# Side-chain replacements in a minibinder against a lipoyl-binding domain-containing protein

The target is a lipoyl-binding domain-containing protein from the Bacteroidota/Chlorobiota group.

Target sequence: MLEKDKTLRNFTIGGIYYKTSLTNKFKNREPYEEPNTNLVKAFIPGTIVEIKVKHGQKVLEGEPLLLLEAMKMRNIIIAPKDARIKKLWVKVNDLVSRNQLLIELY

Starting binder sequence: GKEDAEEVERIFLSLMELMEEVLDKLEEKGLKKELKEFKKISQEILQKYSYYKQKGKAEYLKEKLKKYYDFVEEFKKKV

Predicted complex (target, then binder):
């Protein structure tokens, strides 16, 4: 599968090309975890508002899986690839932490 | 690589703090049209981060997040 920005909308924010040093502001953050596309995790803390899929359901890349409320907005968590739902680790109204496992795919 | 992914995470967390500051300020000032627009921009930034983080595209995200940070910081100055 070609990996291109086409699976996300073409996104342009008032496009000032940016060159600055940000490194000193960002030291001492949590370490990076190696990605596993079968493990769908919360990218920020929030509350599960809606789950749109169930065990065994076939999903296509880009298909909505659930809504996470964070930063006073509802954020759609999408499937990173074509897959089936192996397990739902959360329920509606659960509070979740950053990097918490939400959905397992196979 | 791994070093890029760690830098991306650091930039993202700072960007989230900055976006939250702008959202709070827009609400405080009652700037409803600007708030609605900034929420859309914020949602798109968060969606891109979520997707490309899952795909392990740290180098791509690093450059994009720096541009988003700069944009949001300039927007904050206008609020």
């Amino acid at each position: 599968m070609l990996e291109k920005d086409k699976t996300l909308r073409n996104f342009t924010i008032g496009g000032i090309y940016y060159k600055t040093s940000l490194t000193n502001k960002f030291k001492n953050r949590e370490p990076y975890e190696e990605p596993n596309t079968n493990l769908v995790k919360a990218f920020i803390p929030g509350t599960i508002v809606e789950i749109k899929v169930k065990h065994g359901q076939k999903v296509l890349e880009g298909e909505p899986l659930l809504l996470l409320e964070a930063m006073k907005m509802r954020n759609i968590i999408i499937a990173p690839k074509d897959a089936r739902i192996k397990k739902l680790w959360v329920k509606v109204n659960d509070l979740v932490s950053r990097n918490q496992l939400l959905i397992e795919l196979y | 690589g791994k070093e890029d992914a760690e830098e991306v995470e650091r930039i993202f967390l700072s960007l989230m703090e900055l976006m939250e500051e702008v959202l709070d300020k827009l609400e405080e000032k009652g700037l409803k049209k600007e708030l609605k627009e900034f929420k859309k921009i914020s949602q798109e930034i968060l969606q891109k981060y979520s997707y490309y983080k899952q795909k392990g595209k740290a180098e791509y995200l690093k450059e994009k997040l720096k541009k988003y940070y700069d944009f949001v910081e300039e927007f904050k100055k206008k609020v």

All structures and changes in binding described here are computed predictions, and none has been measured.

(1) Changing binder lysine 57 to arginine leaves the modelled interface about as good as before. Neither side chain makes steady contact with the target from this loop position, and the positive charge is conserved. The binder shifts, bringing its Lys55 against target Pro80, but the starting design remains the baseline.

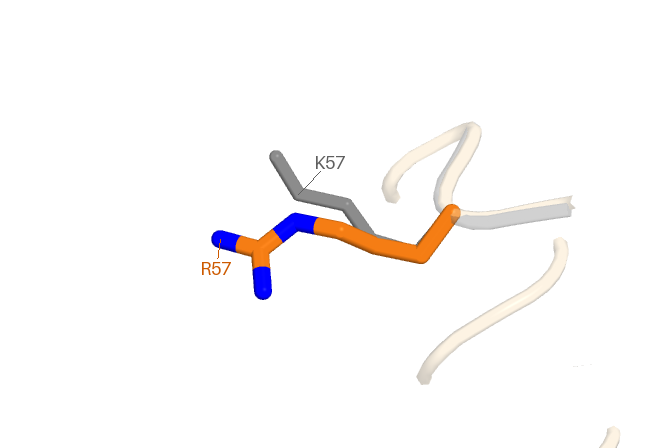
Lysine 57 to arginine, with the old side chain gray and the new one orange; target residues, blue in the close-ups, are too distant to appear here. Here and below, any dashes link polar atoms that lie close in one sampled model; only those that persist from model to model count as bonds in the text.

(2) Glutamate 59 to leucine, lysine 66 to arginine and tyrosine 69 to glutamine together give a predicted gain. All three lie in helix 3, without steady target contact before or after. The pose moves and binder Lys53 loses its hydrogen bond to target Asn99, so the contacts do not explain the gain. This design becomes the baseline.

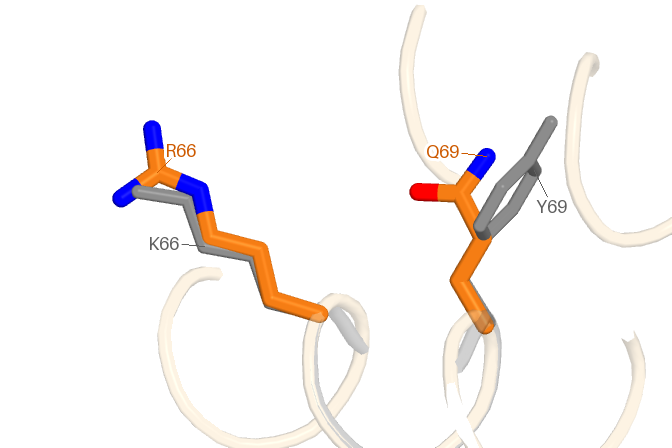
Tyrosine 69 to glutamine and lysine 66 to arginine, with no target residue near enough to draw.

(3) With tyrosine 51 to leucine, glycine 56 to leucine and tyrosine 68 to valine, the modelled interface deteriorates sharply. In helix 2, Leu51 still rests on target Ile78 but lacks the hydroxyl to bond with target Glu61. In helix 3, Val68 loses the tyrosine's packing against target Leu8 and Phe11. Leu56 makes no steady contact and may strain a loop suited to flexible glycine. Any of the three could contribute, and none is kept.

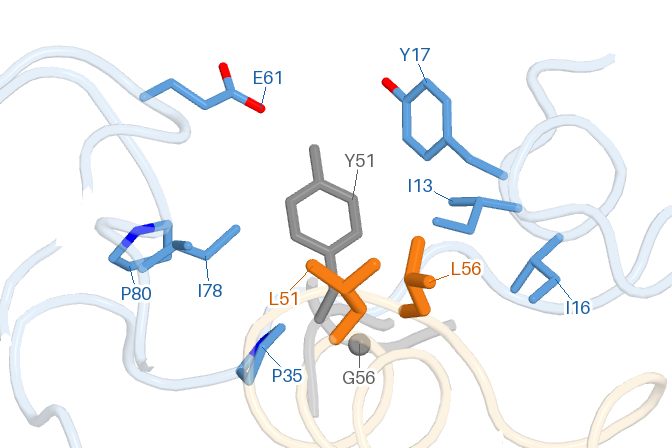
Tyrosine 51 to leucine and glycine 56 to leucine, with target residues including Pro35, Glu61, Ile78 and Pro80.

(4) Leucine 23 to lysine, glutamine 47 to isoleucine and tyrosine 68 to glutamate produce a large predicted loss. Lys23 in helix 1 gains a hydrogen bond to the backbone of target Met71, but nonpolar Ile47 in helix 2 gives up one to the backbone of target Ile76. Glu68 loses contact with target Leu8 and Phe11, and the salt bridge from binder Glu27 to target Lys72 breaks. Designs 3 and 4 both remove Tyr68, suggesting that its ring matters, though neither isolates it.

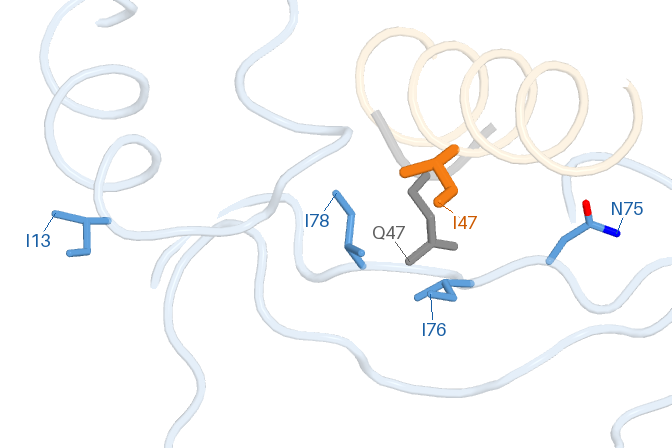
Glutamine 47 to isoleucine, beside target Ile13, Asn75, Ile76 and Ile78.

(5) Glutamate 6 to arginine, arginine 66 to lysine and lysine 78 to arginine make little difference to predicted binding. Binder Lys78 only grazes target Met1, and none of the new side chains engages the target steadily. Reversing position 66 at no evident cost hints that it matters little in design 2. The baseline stands.

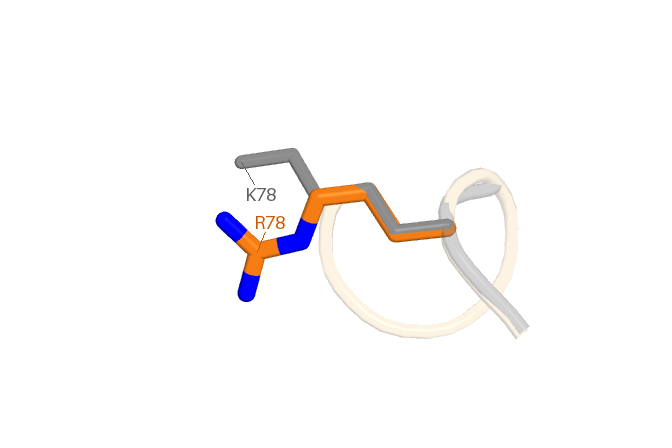
Lysine 78 to arginine, with no target residue within drawing range.

(6) Phenylalanine 12 to glutamine, glutamine 43 to valine and lysine 78 to arginine bring a predicted loss. In helix 1, Phe12 lies against target Phe43 and Ile44, and glutamine exchanges this hydrophobic contact for a hydrogen bond to target Arg98. In helix 2, Val43 still touches target Met73, but its side chain cannot bond to the backbone of target Arg74. These two replacements are the likelier causes, since Arg78 is tolerated in design 5.

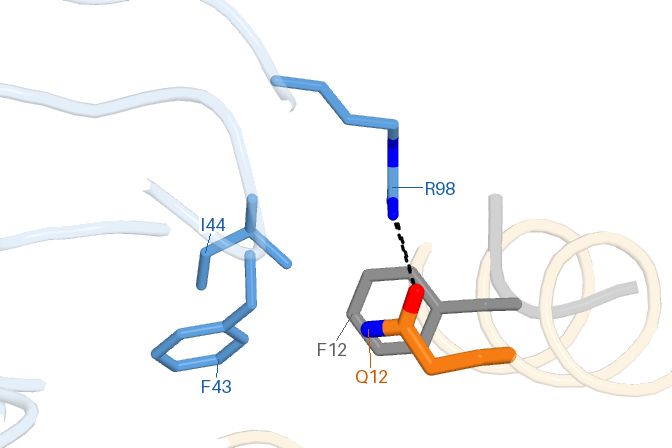
Phenylalanine 12 to glutamine, with target Phe43, Ile44 and Arg98.

(7) On the single replacement of leucine 46 to phenylalanine, the modelled interface improves greatly. From helix 2, leucine reaches target Phe43 and Met71, whereas phenylalanine also reaches target Ile44, Met73 and Asn75. The broader ring probably fills this mostly hydrophobic patch more completely, and flexible methionines accommodate aromatic rings well. As the pose adjusts, binder Gln47 meets target Ile78 and binder Tyr51 meets target Pro80, while binder Met19 leaves target Met71. Phe46 joins the baseline.

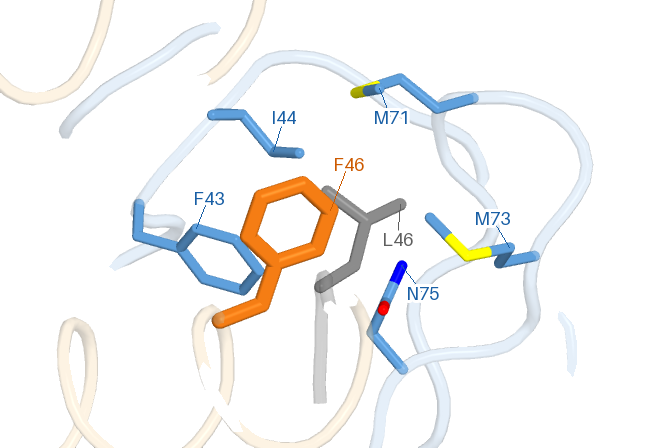
Leucine 46 to phenylalanine, among target Phe43, Ile44, Met71, Met73 and Asn75.

(8) Lysine 2 to arginine yields no appreciable predicted gain or loss. At the start of helix 1, the lysine only brushes target Glu33, and arginine finds no lasting partner despite carrying the same charge. The baseline retains lysine.

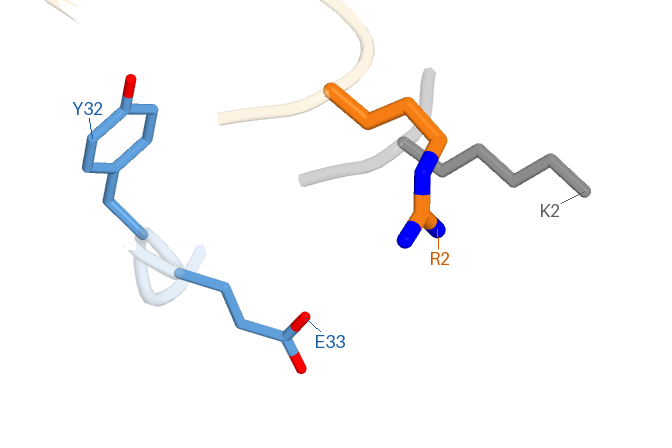
Lysine 2 to arginine, near target Tyr32 and Glu33.

(9) With glutamate 3 to arginine, methionine 16 to leucine and glutamine 47 to leucine, the modelled interface improves. Position 3 has no steady target contact in either form. Leu16 in helix 1 keeps target Ile44 but loses target Met71, and Leu47 only skims target Ile76 and Ile78. Binder Glu27 adds packing against target Lys72, while other contacts lapse, including that of binder Phe12 with target Ile44. The contacts offer no clear explanation, and all three replacements pass into the baseline.

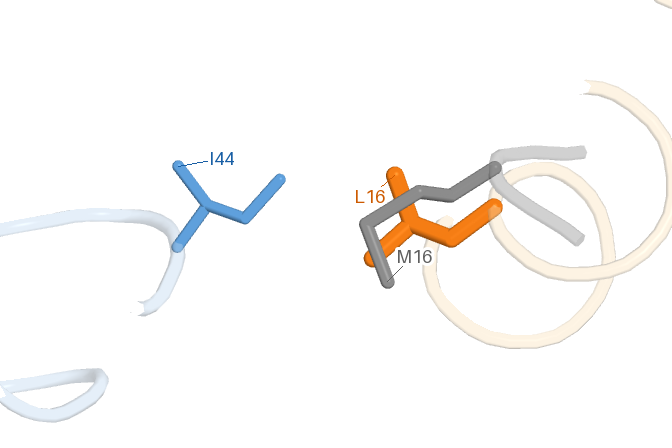
Methionine 16 to leucine, next to target Ile44.

(10) Lysine 2 to valine is roughly neutral for predicted binding. Valine settles against target Tyr32, which the lysine hardly reaches. Binder Gln54 regains contact with target Val40, but binder Glu27 loses its packing on target Lys72. These small changes may offset one another, and the replacement is not kept.

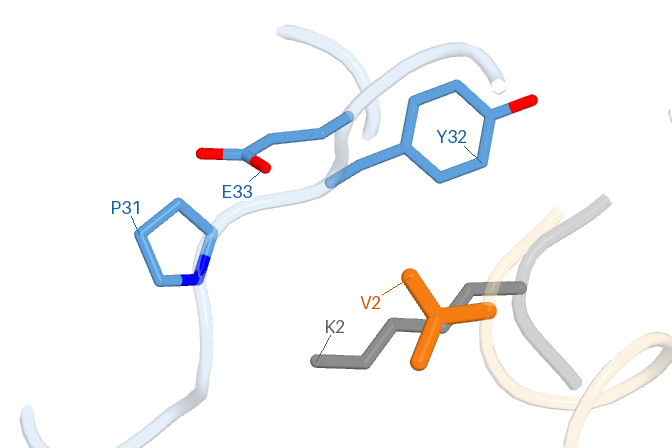
Lysine 2 to valine, with target Pro31, Tyr32 and Glu33.

(11) Leucine 16 to glutamate, lysine 53 to phenylalanine and glutamine 54 to phenylalanine cause a large predicted loss. Glu16 leaves target Ile44 for target Met71 and forms a salt bridge with target Arg98, which loses its bridge to binder Glu9. Late in helix 2, Phe53 cannot reproduce the lysine's hydrogen bond to target Asn99, present again in the baseline, and Phe54 lies against target Lys41 instead of Pro80. Adjacent bulky rings may fit poorly here, although their effect is not separated from that of Glu16.

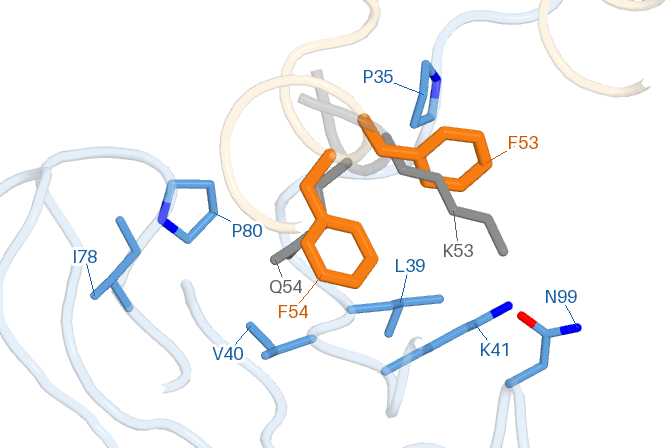
Glutamine 54 and lysine 53 each to phenylalanine, with target residues including Pro35, Lys41, Pro80 and Asn99.

(12) After lysine 48 to glutamate, serine 50 to glutamine and leucine 59 to serine, the modelled interface deteriorates. Positions 48 and 59 have no steady target contact. Gln50 in helix 2 keeps the serine's contact with target Phe43, adds target Ile77 and Ile78, and hydrogen-bonds to the target backbone at Ile76 and Ile78. However, binder Phe46 loses target Met73, binder Tyr51 loses target Glu61, and binder Lys53 approaches the like-charged target Arg98. The longer side chain may win its contacts by displacing more useful ones.

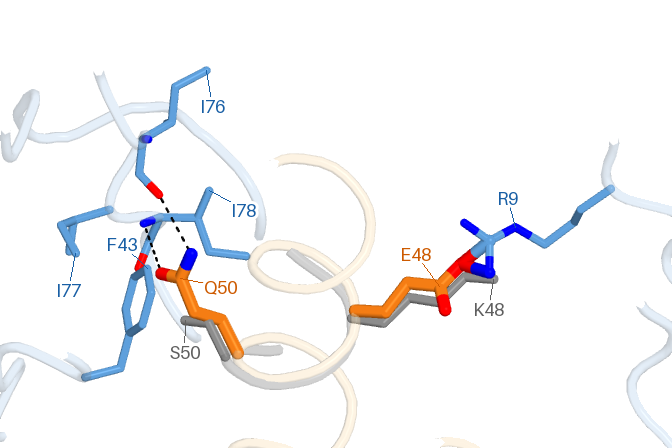
Serine 50 to glutamine and lysine 48 to glutamate, with target Arg9, Phe43, Ile76, Ile77 and Ile78.

(13) Lysine 2 to methionine, leucine 23 to lysine and glutamine 43 to glycine result in a predicted loss. Position 2 remains peripheral, and Lys23 touches target Met71 as leucine does. Gly43 gives up the hydrogen bond to the backbone of target Arg74 and most of the contact with target Met73. Glycine also tends to destabilize helices, making it a plausible cause, though the new charge at position 23 may contribute.

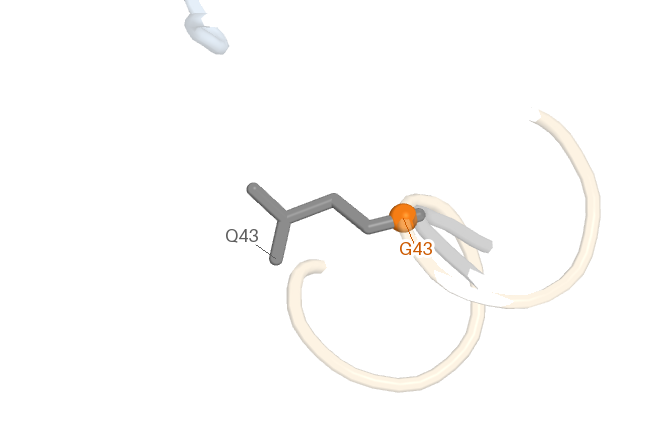
Glutamine 43 to glycine, with no target residue close enough to show.

(14) Arginine 3 to glutamate, leucine 16 to glutamate and phenylalanine 46 to methionine leave predicted binding about level. Position 3 still lacks steady contact. Met46 preserves the ring's contacts except with target Met73, suggesting that another large hydrophobic side chain can serve. Glu16 stays on target Ile44 and takes over the salt bridge to target Arg98 from binder Glu9. Its tolerance here points toward the phenylalanines as the difficulty in design 11. The baseline is unchanged.

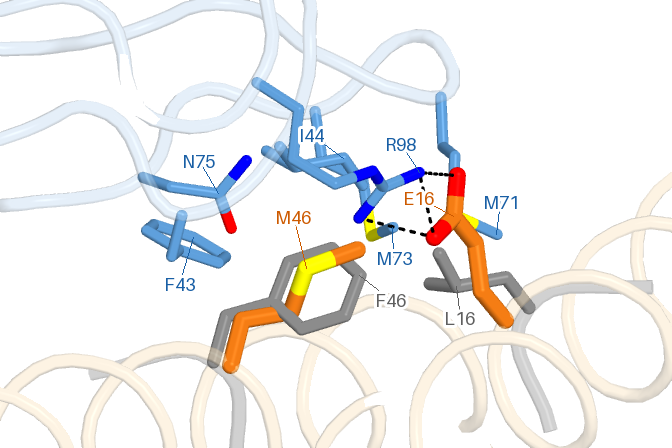
Phenylalanine 46 to methionine and leucine 16 to glutamate, with target Phe43, Ile44, Met71, Met73, Asn75 and Arg98.

(15) With lysine 39 to leucine, glutamine 43 to asparagine and lysine 55 to tryptophan, the modelled interface deteriorates severely. The binder cannot be placed reliably, so its new contacts are unknown. In the baseline, these helix 2 residues hydrogen-bond to the target backbone at Lys72, Arg74 and Pro80, respectively, and Lys55 also pairs with target Glu61. Leucine has no side-chain donor, asparagine has a shorter reach and tryptophan has no charge, so several polar anchors may fail together.

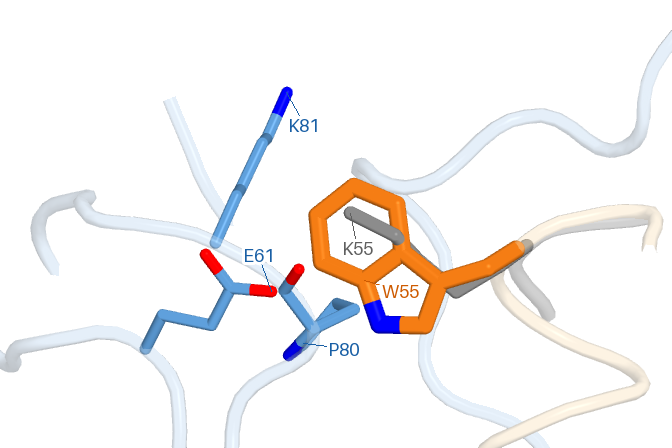
Lysine 55 to tryptophan, laid onto the baseline pose near target Glu61, Pro80 and Lys81.

(16) Glutamate 20 to methionine, phenylalanine 46 to glutamate and tyrosine 51 to threonine lead to a large predicted loss, and no dependable pose emerges. In the baseline, Glu20 only grazes target Met71. Glu46 would put a charge into the hydrophobic patch around target Phe43, Ile44 and Met71, and Thr51 is probably too short to span target Glu61, Ile78 and Pro80. Either could account for the result.

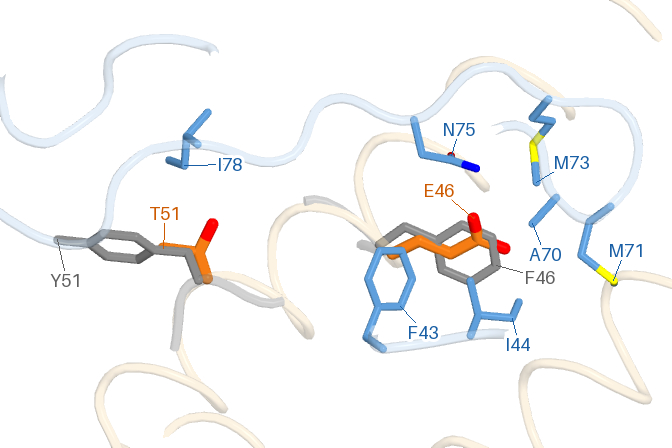
Phenylalanine 46 to glutamate and tyrosine 51 to threonine, laid onto the baseline pose with target residues including Phe43, Ile44, Met71 and Ile78.

(17) Leucine 59 to serine alone has essentially no effect on predicted binding and is not adopted. Neither residue holds a steady target contact from helix 3. The loss in design 12 therefore more likely stems from Gln50 or Glu48.

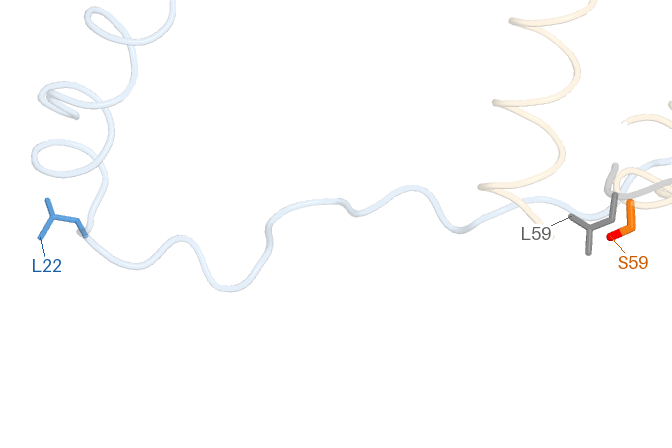
Leucine 59 to serine, with target Leu22.

(18) Phenylalanine 12 to arginine, glutamate 27 to phenylalanine and leucine 59 to lysine give a steep predicted loss. The pose is too uncertain to assign contacts. In the baseline arrangement, Arg12 would replace the ring on target Phe43 with a positive charge near target Arg98, and Phe27 could not form the salt bridge to target Lys72. Position 59, which lacks steady target contact, seems less likely to matter.

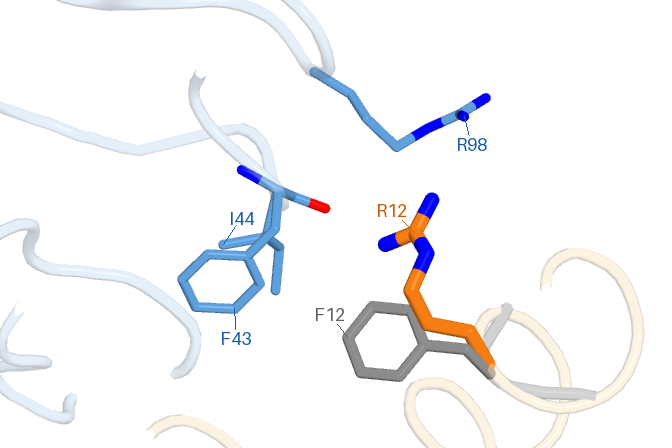
Phenylalanine 12 to arginine, laid onto the baseline pose beside target Phe43, Ile44 and Arg98.

(19) With phenylalanine 12 to arginine, lysine 39 to arginine and lysine 53 to glutamine, the modelled interface deteriorates greatly, again without a trustworthy pose. The replacements put at risk the baseline contacts of Phe12 with target Phe43, Lys39 with target Lys72 and Met73, and Lys53 with target Asn99. Every design that replaces Phe12 fares worse, which suggests a need for its hydrophobic ring, although it is never replaced alone.

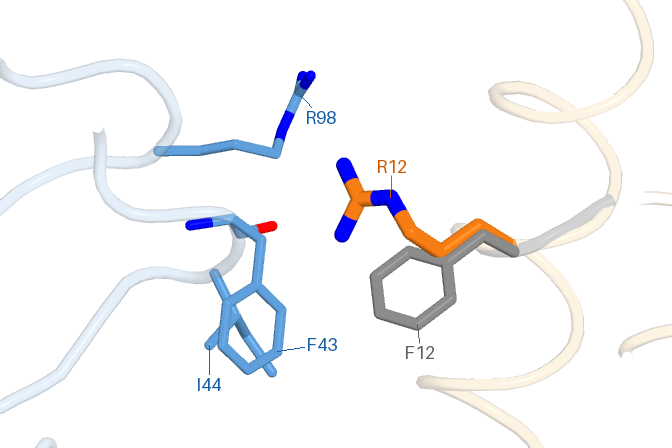
Phenylalanine 12 to arginine in this design, overlaid on the baseline pose with target Phe43, Ile44 and Arg98.

Design 9 is the best overall, with a large predicted gain over the start and a confidently modelled interface. It carries Leu59, Arg66 and Gln69 from design 2, Phe46 from design 7, and its own Arg3, Leu16 and Leu47.

Final binder sequence: GKRDAEEVERIFLSLLELMEEVLDKLEEKGLKKELKEFKKISQEIFLKYSYYKQKGKALYLKEKLRKYQDFVEEFKKKV

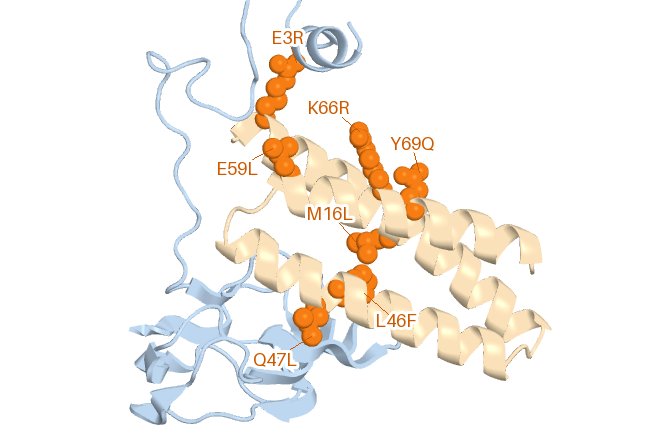
The final complex, with the target pale blue, the binder pale orange and side chains that differ from the start as orange spheres.

The predictions favor a binder that covers target Phe43, Ile44, Met71 and Met73 with hydrophobic side chains. The clearest evidence is at binder position 46, where phenylalanine far surpasses leucine and methionine appears acceptable in combination. Binder Phe12, Leu16, Leu23 and Tyr49 extend this cover, and position 16 can tolerate a glutamate that pairs with target Arg98.

Around this patch, on evidence from combined replacements, the predictions favor polar side chains with sufficient reach. These are binder Glu9 and Glu27 opposite target Arg98 and Lys72, binder Lys39 and Gln43 bonding to the target backbone, binder Lys53 at target Asn99, and binder Tyr51 and Lys55 at target Glu61. They also favor a small residue at binder position 50 and, tentatively, retaining binder Tyr68, although it is not among the final contacts. They disfavor glutamate at binder position 46, polar or charged residues at 12, lysine at 23, shorter side chains at 43 or 51, and paired aromatic rings at 53 and 54.